How does an antibody hold a surface where greasy and polar side chains sit side by side? Covering a leucine or an isoleucine releases water, but covering an asparagine or an aspartate can cost hydrogen bonds. That was the problem posed by our target, a bacterial glutaredoxin family protein.

Target sequence: MDKKIKMYALSTCIYCQNAKAWFADKNIEYDCVDVDLLEEGKKFSVLKEIKEKVGMVSFPTIFIGDTVIKGYQPEHYKEALGL

Starting antibody Fv: VH: DVQLQESGPSLVKPSQTLSLTCSVTGDTISIDAWSWIRKFPGNRLEYMGYVDYNGRTYYNPSLKSRISITRDTSKNQYYLDLNSVTTEDTATYYCANGLLEYWGQGTLVTVSA VL: DIVLTQSPATLSVTPGNSVSLSCRASQSVYNLLHWYQQKSHESPRLLIKFASTRVSGIPSRFSGSGSGTDFTLSINSVETEDFGMYFCQQFRGIPFTFGGGTKLEIK

All the structures and binding outcomes here were predicted from modelled complexes, not measured. HC and LC mark the antibody's heavy and light chains, each numbered sequentially, and residues without either label belong to the target. The starting design, our initial lead, could not be placed reliably on the target.

## Variant 1: LC F91L

The effect of LC F91L, in CDR-L3, on predicted binding was negative. An aromatic ring gave way to a smaller, branched side chain, but neither complex was modelled well enough for contacts to explain the result.

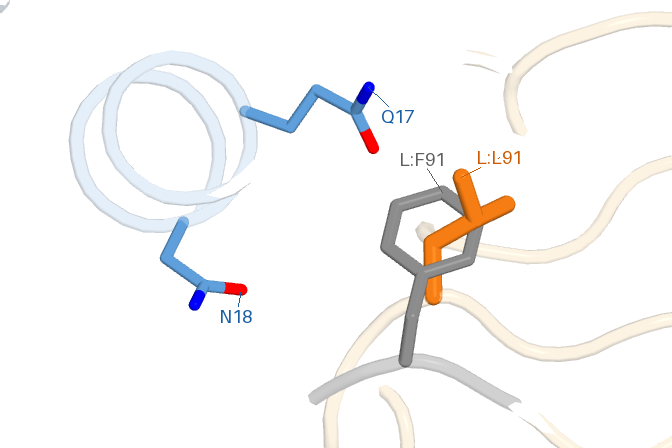
LC F91L near target Q17 and N18, with the old side chain gray, the new one orange and target residues blue. Throughout, dashed lines are the polar contacts of just the one model drawn; the text goes by what most predictions agree on, which may be fewer bonds.

## Variant 2: HC R56N, LC F91L

Pairing HC R56N with LC F91L also gave a weaker predicted binder than the start. Removing a positive charge from CDR-H2 did not rescue the leucine substitution, and the binding mode stayed uncertain.

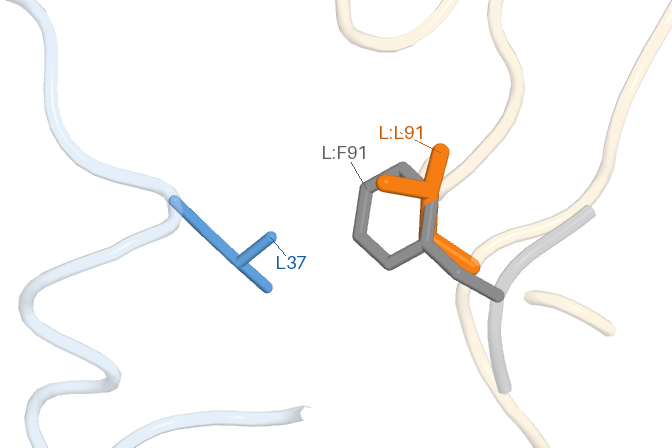
LC F91L with target L37, the old binder superimposed on the new pose.

## Variant 3: HC I31L

When HC I31L was introduced, the predicted complex was tighter, and this became the current lead. A credible pose emerged, with the CDR-H1 leucine against target L10. Leucine branches one carbon farther out than isoleucine, so shape was probably what mattered.

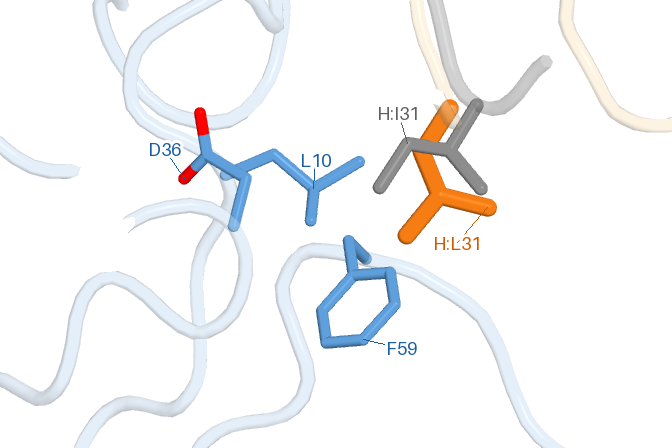
HC I31L with target L10, D36 and F59.

## Variant 4: HC D32N, HC A33Y

HC D32N with HC A33Y outperformed the current lead in the predictions, and both were kept. HC D32 had rested against T12, and the neutral asparagine hydrogen-bonded to it. HC A33 had made no lasting contact, whereas tyrosine reached C13 and Y15. HC L31 also gained D36, K43 and L47, while HC Y50 lost I14. CDR-H1 thus covered more of the target, though neither substitution could be credited alone.

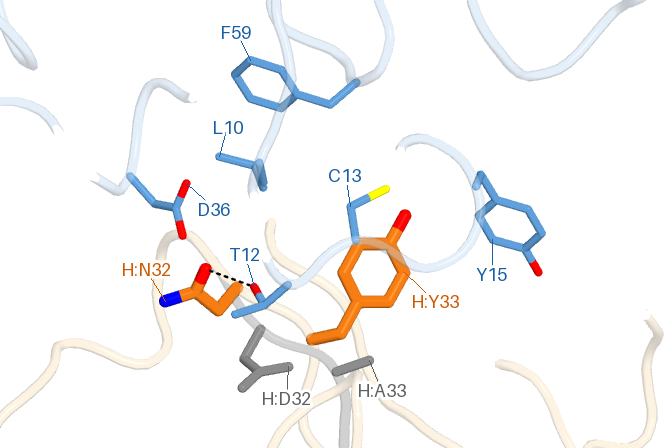
HC A33Y and HC D32N with target L10, T12, C13, Y15, D36 and F59.

## Variant 5: HC G98Q, LC Y30F, LC I94V

For HC G98Q, LC Y30F and LC I94V together, the computed outcome was negative for binding. In CDR-H3, glycine had grazed T12, while glutamine lay against I14 and hydrogen-bonded to its backbone. LC F30 kept the tyrosine's contacts with A21 and D25, and LC V94 brushed Y15 as isoleucine had. These contacts did not explain the decline, so we stayed with variant 4.

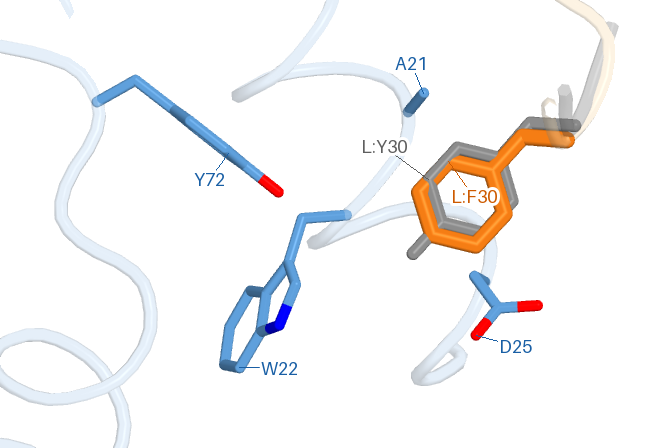
LC Y30F with target A21, W22, D25 and Y72.

## Variant 6: HC E101D

HC E101D was predicted to weaken binding. Shortening this CDR-H3 acid by one carbon kept its charge but removed a light touch on T12. HC L31 also lost L47, and LC F91 lost I14, suggesting that a small change at the edge had shifted packing elsewhere.

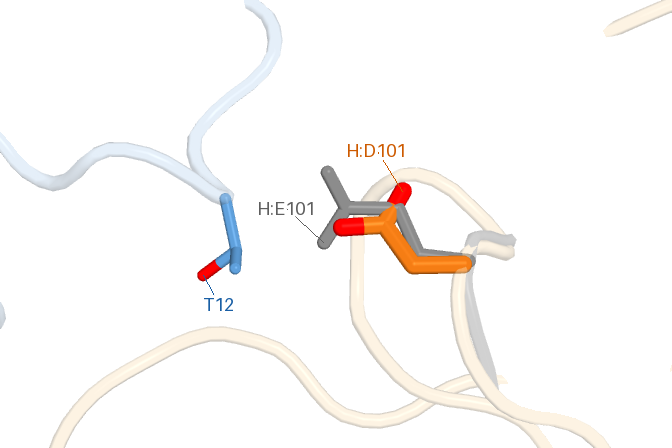
HC E101D with target T12.

## Variant 7: HC L31Y, HC L99T, LC N31T

The variant carrying HC L31Y, HC L99T and LC N31T was a far weaker predicted binder, and its pose became unreliable. HC L31 had nestled among L10, D36, K43 and L47, and HC L99 had covered T12, I14 and Q17, while LC N31 only skimmed A21. Making one well-seated leucine bulkier and the other smaller and polar was the likely trouble, although the effects could not be separated.

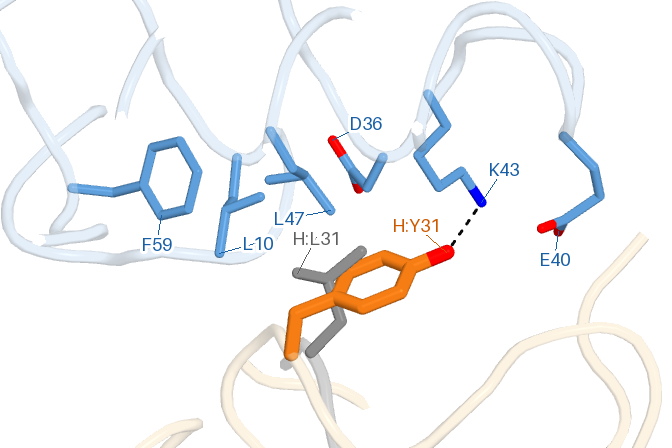
HC L31Y with target L10, D36, E40, K43, L47 and F59.

## Variant 8: HC N32G, LC Y30L, LC I94L

With HC N32G, LC Y30L and LC I94L, the modelled complex was tighter, and all three entered the current lead. Glycine gave up the hydrogen bond to T12 and merely grazed L10 and T12. LC L30, in CDR-L1, kept A21 but released D25. LC L94 settled against I14, a good hydrophobic match, where isoleucine had only brushed Y15. Elsewhere, LC R92 gained a hydrogen bond to Y72, and LC F91 lost I14. Whichever substitution helped, the bond to T12 was dispensable in this combination.

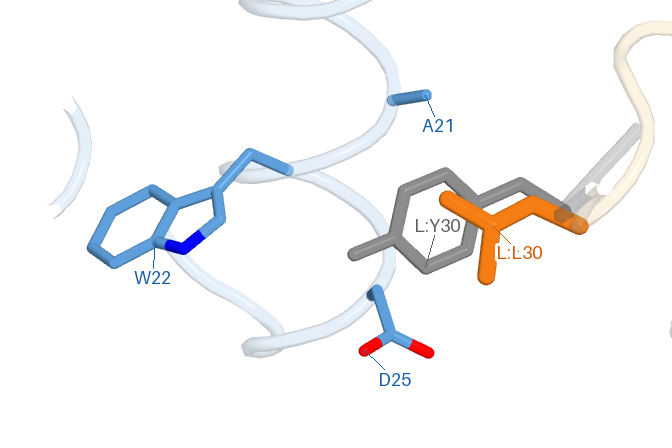
LC Y30L with target A21, W22 and D25.

## Variant 9: LC F96I

LC F96I outperformed the current lead in predicted binding and replaced it. The CDR-L3 phenylalanine had pressed against I14, which isoleucine scarcely reached. However, LC F91 regained I14, and LC L94 added Y15. The smaller side chain apparently made room for its neighbours to fit.

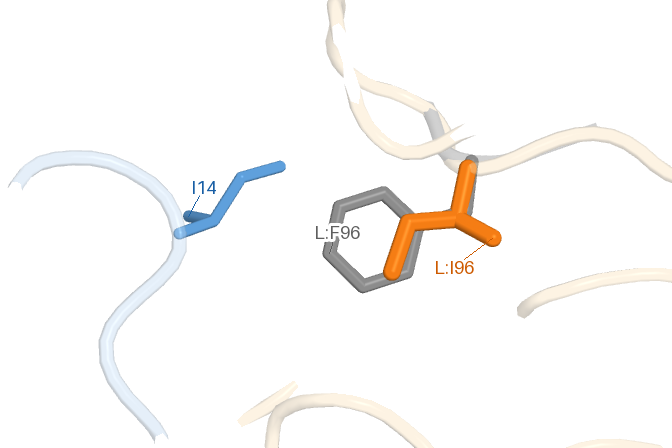
LC F96I with target I14.

## Variant 10: HC G32F, HC Y53I, HC L99N

The computed outcome of HC G32F, HC Y53I and HC L99N was strongly negative for binding, and no dependable pose remained. Phenylalanine added bulk where glycine had skimmed L10 and T12. Isoleucine replaced a CDR-H2 tyrosine that had lain against L10, S58 and F59 and hydrogen-bonded to the F59 backbone. Asparagine put a polar amide where leucine had covered T12, I14 and Q17. Any of these could have done the damage.

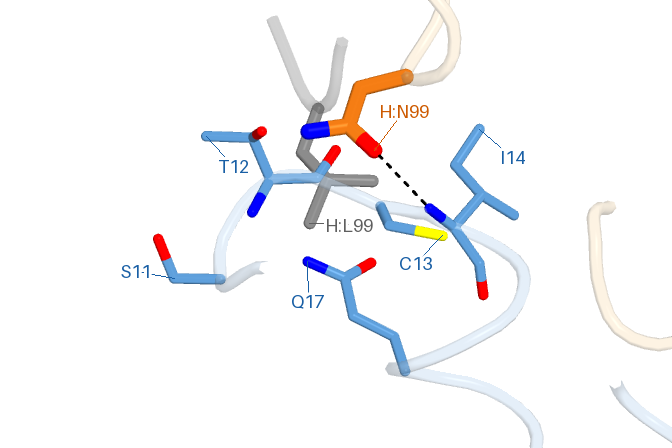
HC L99N with target S11, T12, C13, I14 and Q17.

## Variant 11: LC R92N

LC R92N had a negative effect on predicted binding. The CDR-L3 arginine had hydrogen-bonded to N18 and Y72 through its side chain, and to N18 through its backbone. The shorter, neutral asparagine kept both bonds to N18 but missed Y72. LC F91 also lost its backbone bond to N18, while HC Y33 picked up T12.

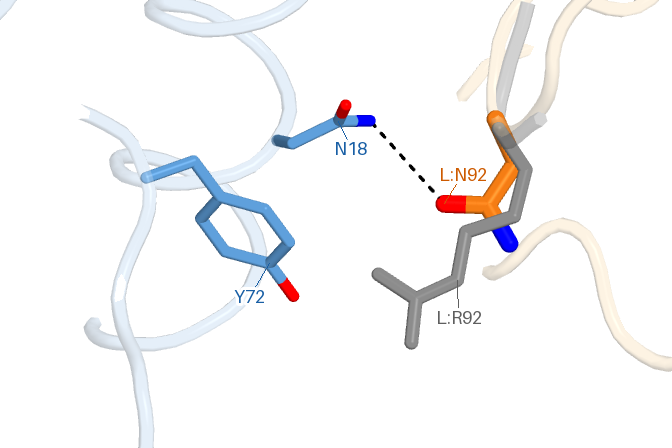
LC R92N with target N18 and Y72.

## Variant 12: LC R92V

The LC R92V variant was also expected to bind more weakly than the current lead. Valine made only glancing contact with N18, and all of arginine's hydrogen bonds disappeared, including the one from the backbone. A short hydrophobic branch seemed poorly suited to this polar spot.

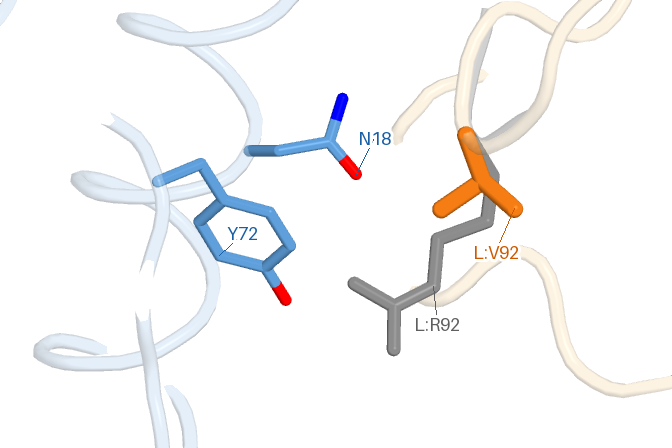
LC R92V with target N18 and Y72.

## Variant 13: HC Y53F, LC L32V

When HC Y53F and LC L32V were introduced, the predicted complex was much weaker. Without the hydroxyl, HC F53 still met L10 and F59 but lost S58 and the bond to the F59 backbone. In CDR-L1, leucine had covered Q17, N18 and A21, whereas valine just reached the last two. LC R92 lost its backbone bond to N18, although LC L30 gained D25. Both chains had given up contacts, so the blame could not be assigned.

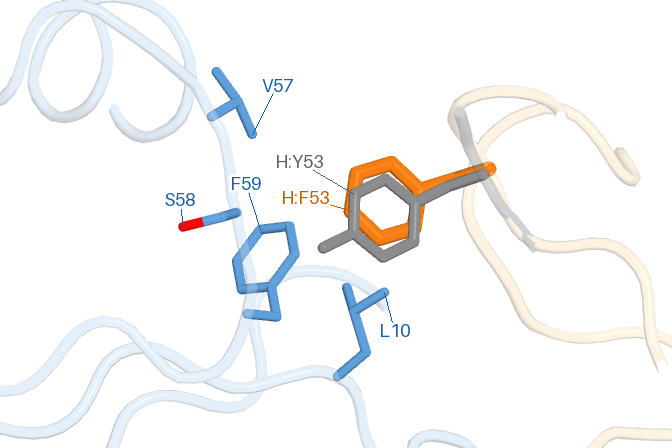
HC Y53F with target L10, V57, S58 and F59.

## Variant 14: LC R92K

LC R92K roughly matched the current lead in predicted binding, and we kept the arginine. Lysine retained the backbone bond to N18 but made neither side-chain bond, so those were evidently not essential. Set beside asparagine and valine, this suggested that length or positive charge mattered more here.

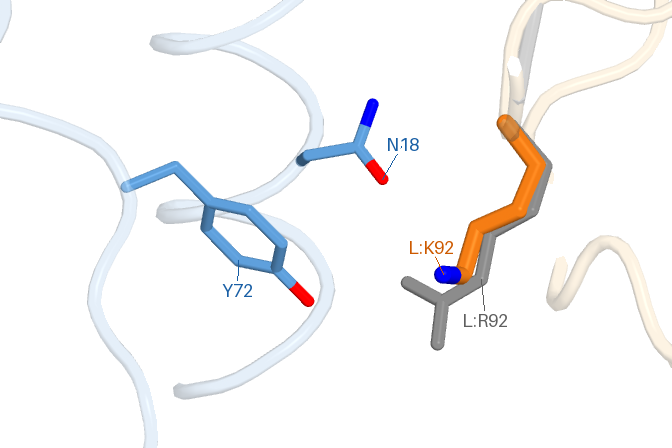
LC R92K with target N18 and Y72.

## Variant 15: HC Y33F, HC G98L

For HC Y33F with HC G98L, the computed outcome was strongly negative. Phenylalanine kept the contacts with C13 and Y15, and leucine reached I14 where glycine had grazed T12, so the contacts offered no clear explanation. Both variants that enlarged HC G98 fared worse, hinting that CDR-H3 needed glycine's small size or flexibility, but neither tested it alone.

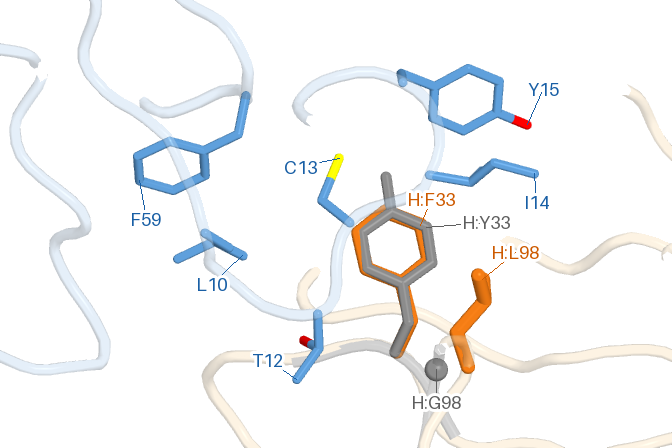
HC Y33F and HC G98L with target L10, T12, C13, I14, Y15 and F59.

## Variant 16: HC L31H

HC L31H lowered predicted binding. In the current lead, leucine touched L10, D36, K43, L47 and F59, while histidine managed only a faint contact with K43. A flat, polar ring presumably fitted this largely hydrophobic pocket poorly.

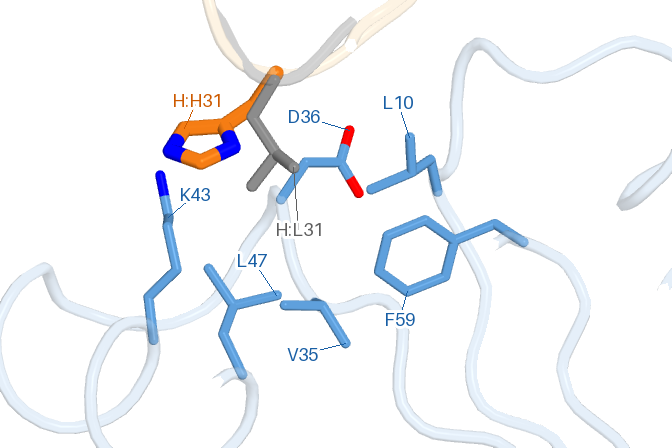
HC L31H with target L10, V35, D36, K43, L47 and F59.

## Variant 17: LC L32S

The LC L32S variant was a weaker predicted binder than the current lead. Serine lost Q17 and only skimmed N18 and A21. Although two of these helix residues are polar, leucine's reach across them seemed more useful than a small hydroxyl.

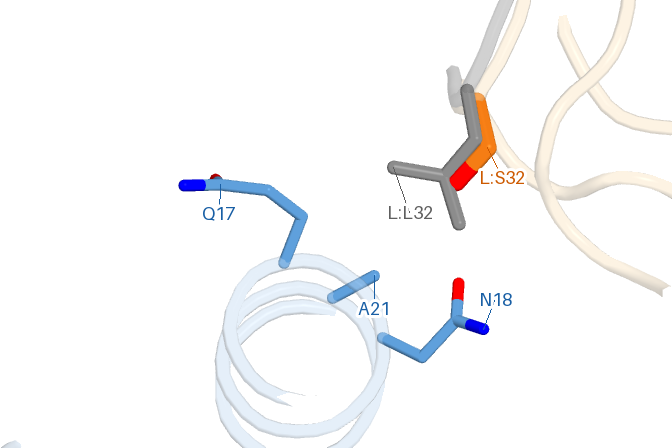
LC L32S with target Q17, N18 and A21.

## What the target asked for

Variant 9 was the best design overall, with a confidently modelled interface and far better predicted binding than the start. It carried HC I31L, D32G and A33Y, with LC Y30L, I94L and F96I.

Final antibody Fv: VH: DVQLQESGPSLVKPSQTLSLTCSVTGDTISLGYWSWIRKFPGNRLEYMGYVDYNGRTYYNPSLKSRISITRDTSKNQYYLDLNSVTTEDTATYYCANGLLEYWGQGTLVTVSA VL: DIVLTQSPATLSVTPGNSVSLSCRASQSVLNLLHWYQQKSHESPRLLIKFASTRVSGIPSRFSGSGSGTDFTLSINSVETEDFGMYFCQQFRGLPITFGGGTKLEIK

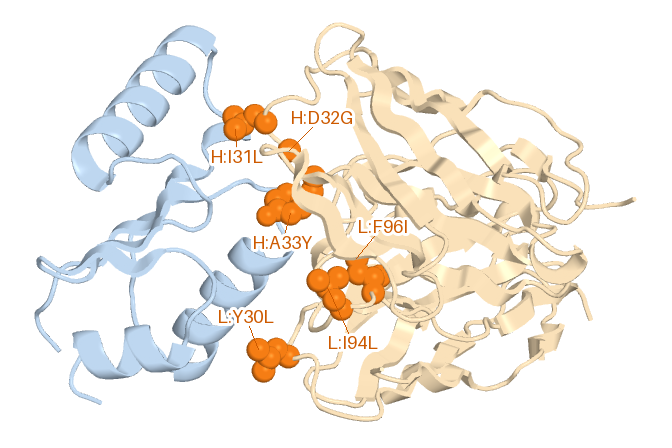
The whole final complex, with the target pale blue, the binder pale orange and side chains that differ from the start as orange spheres.

On the heavy chain, the predictions favored leucine at HC 31, in the pocket around L10, L47 and F59, over isoleucine or histidine. The favored design also had HC Y53 bonding to the F59 backbone, HC Y33 against C13 and Y15, and HC L99 across T12, I14 and Q17, though these were only varied in combinations. HC Y50 added a hydrogen bond to Y15.

On the light chain, the predictions favored hydrophobic cover for the helix running from I14 to A21. LC L30, L32, F50, F91 and L94 supplied it, with the smaller LC I96 apparently leaving them room. Beside N18 and Y72, LC 92 did best with a long, positive side chain, either arginine or lysine.

The predictions argued against polar replacements for the contacting leucines, short side chains at LC 92, shortening HC E101 and, less certainly, adding bulk at HC 98. Above all, they favored side chains that fitted together, since an extra contact or hydrogen bond did not by itself make a better predicted binder.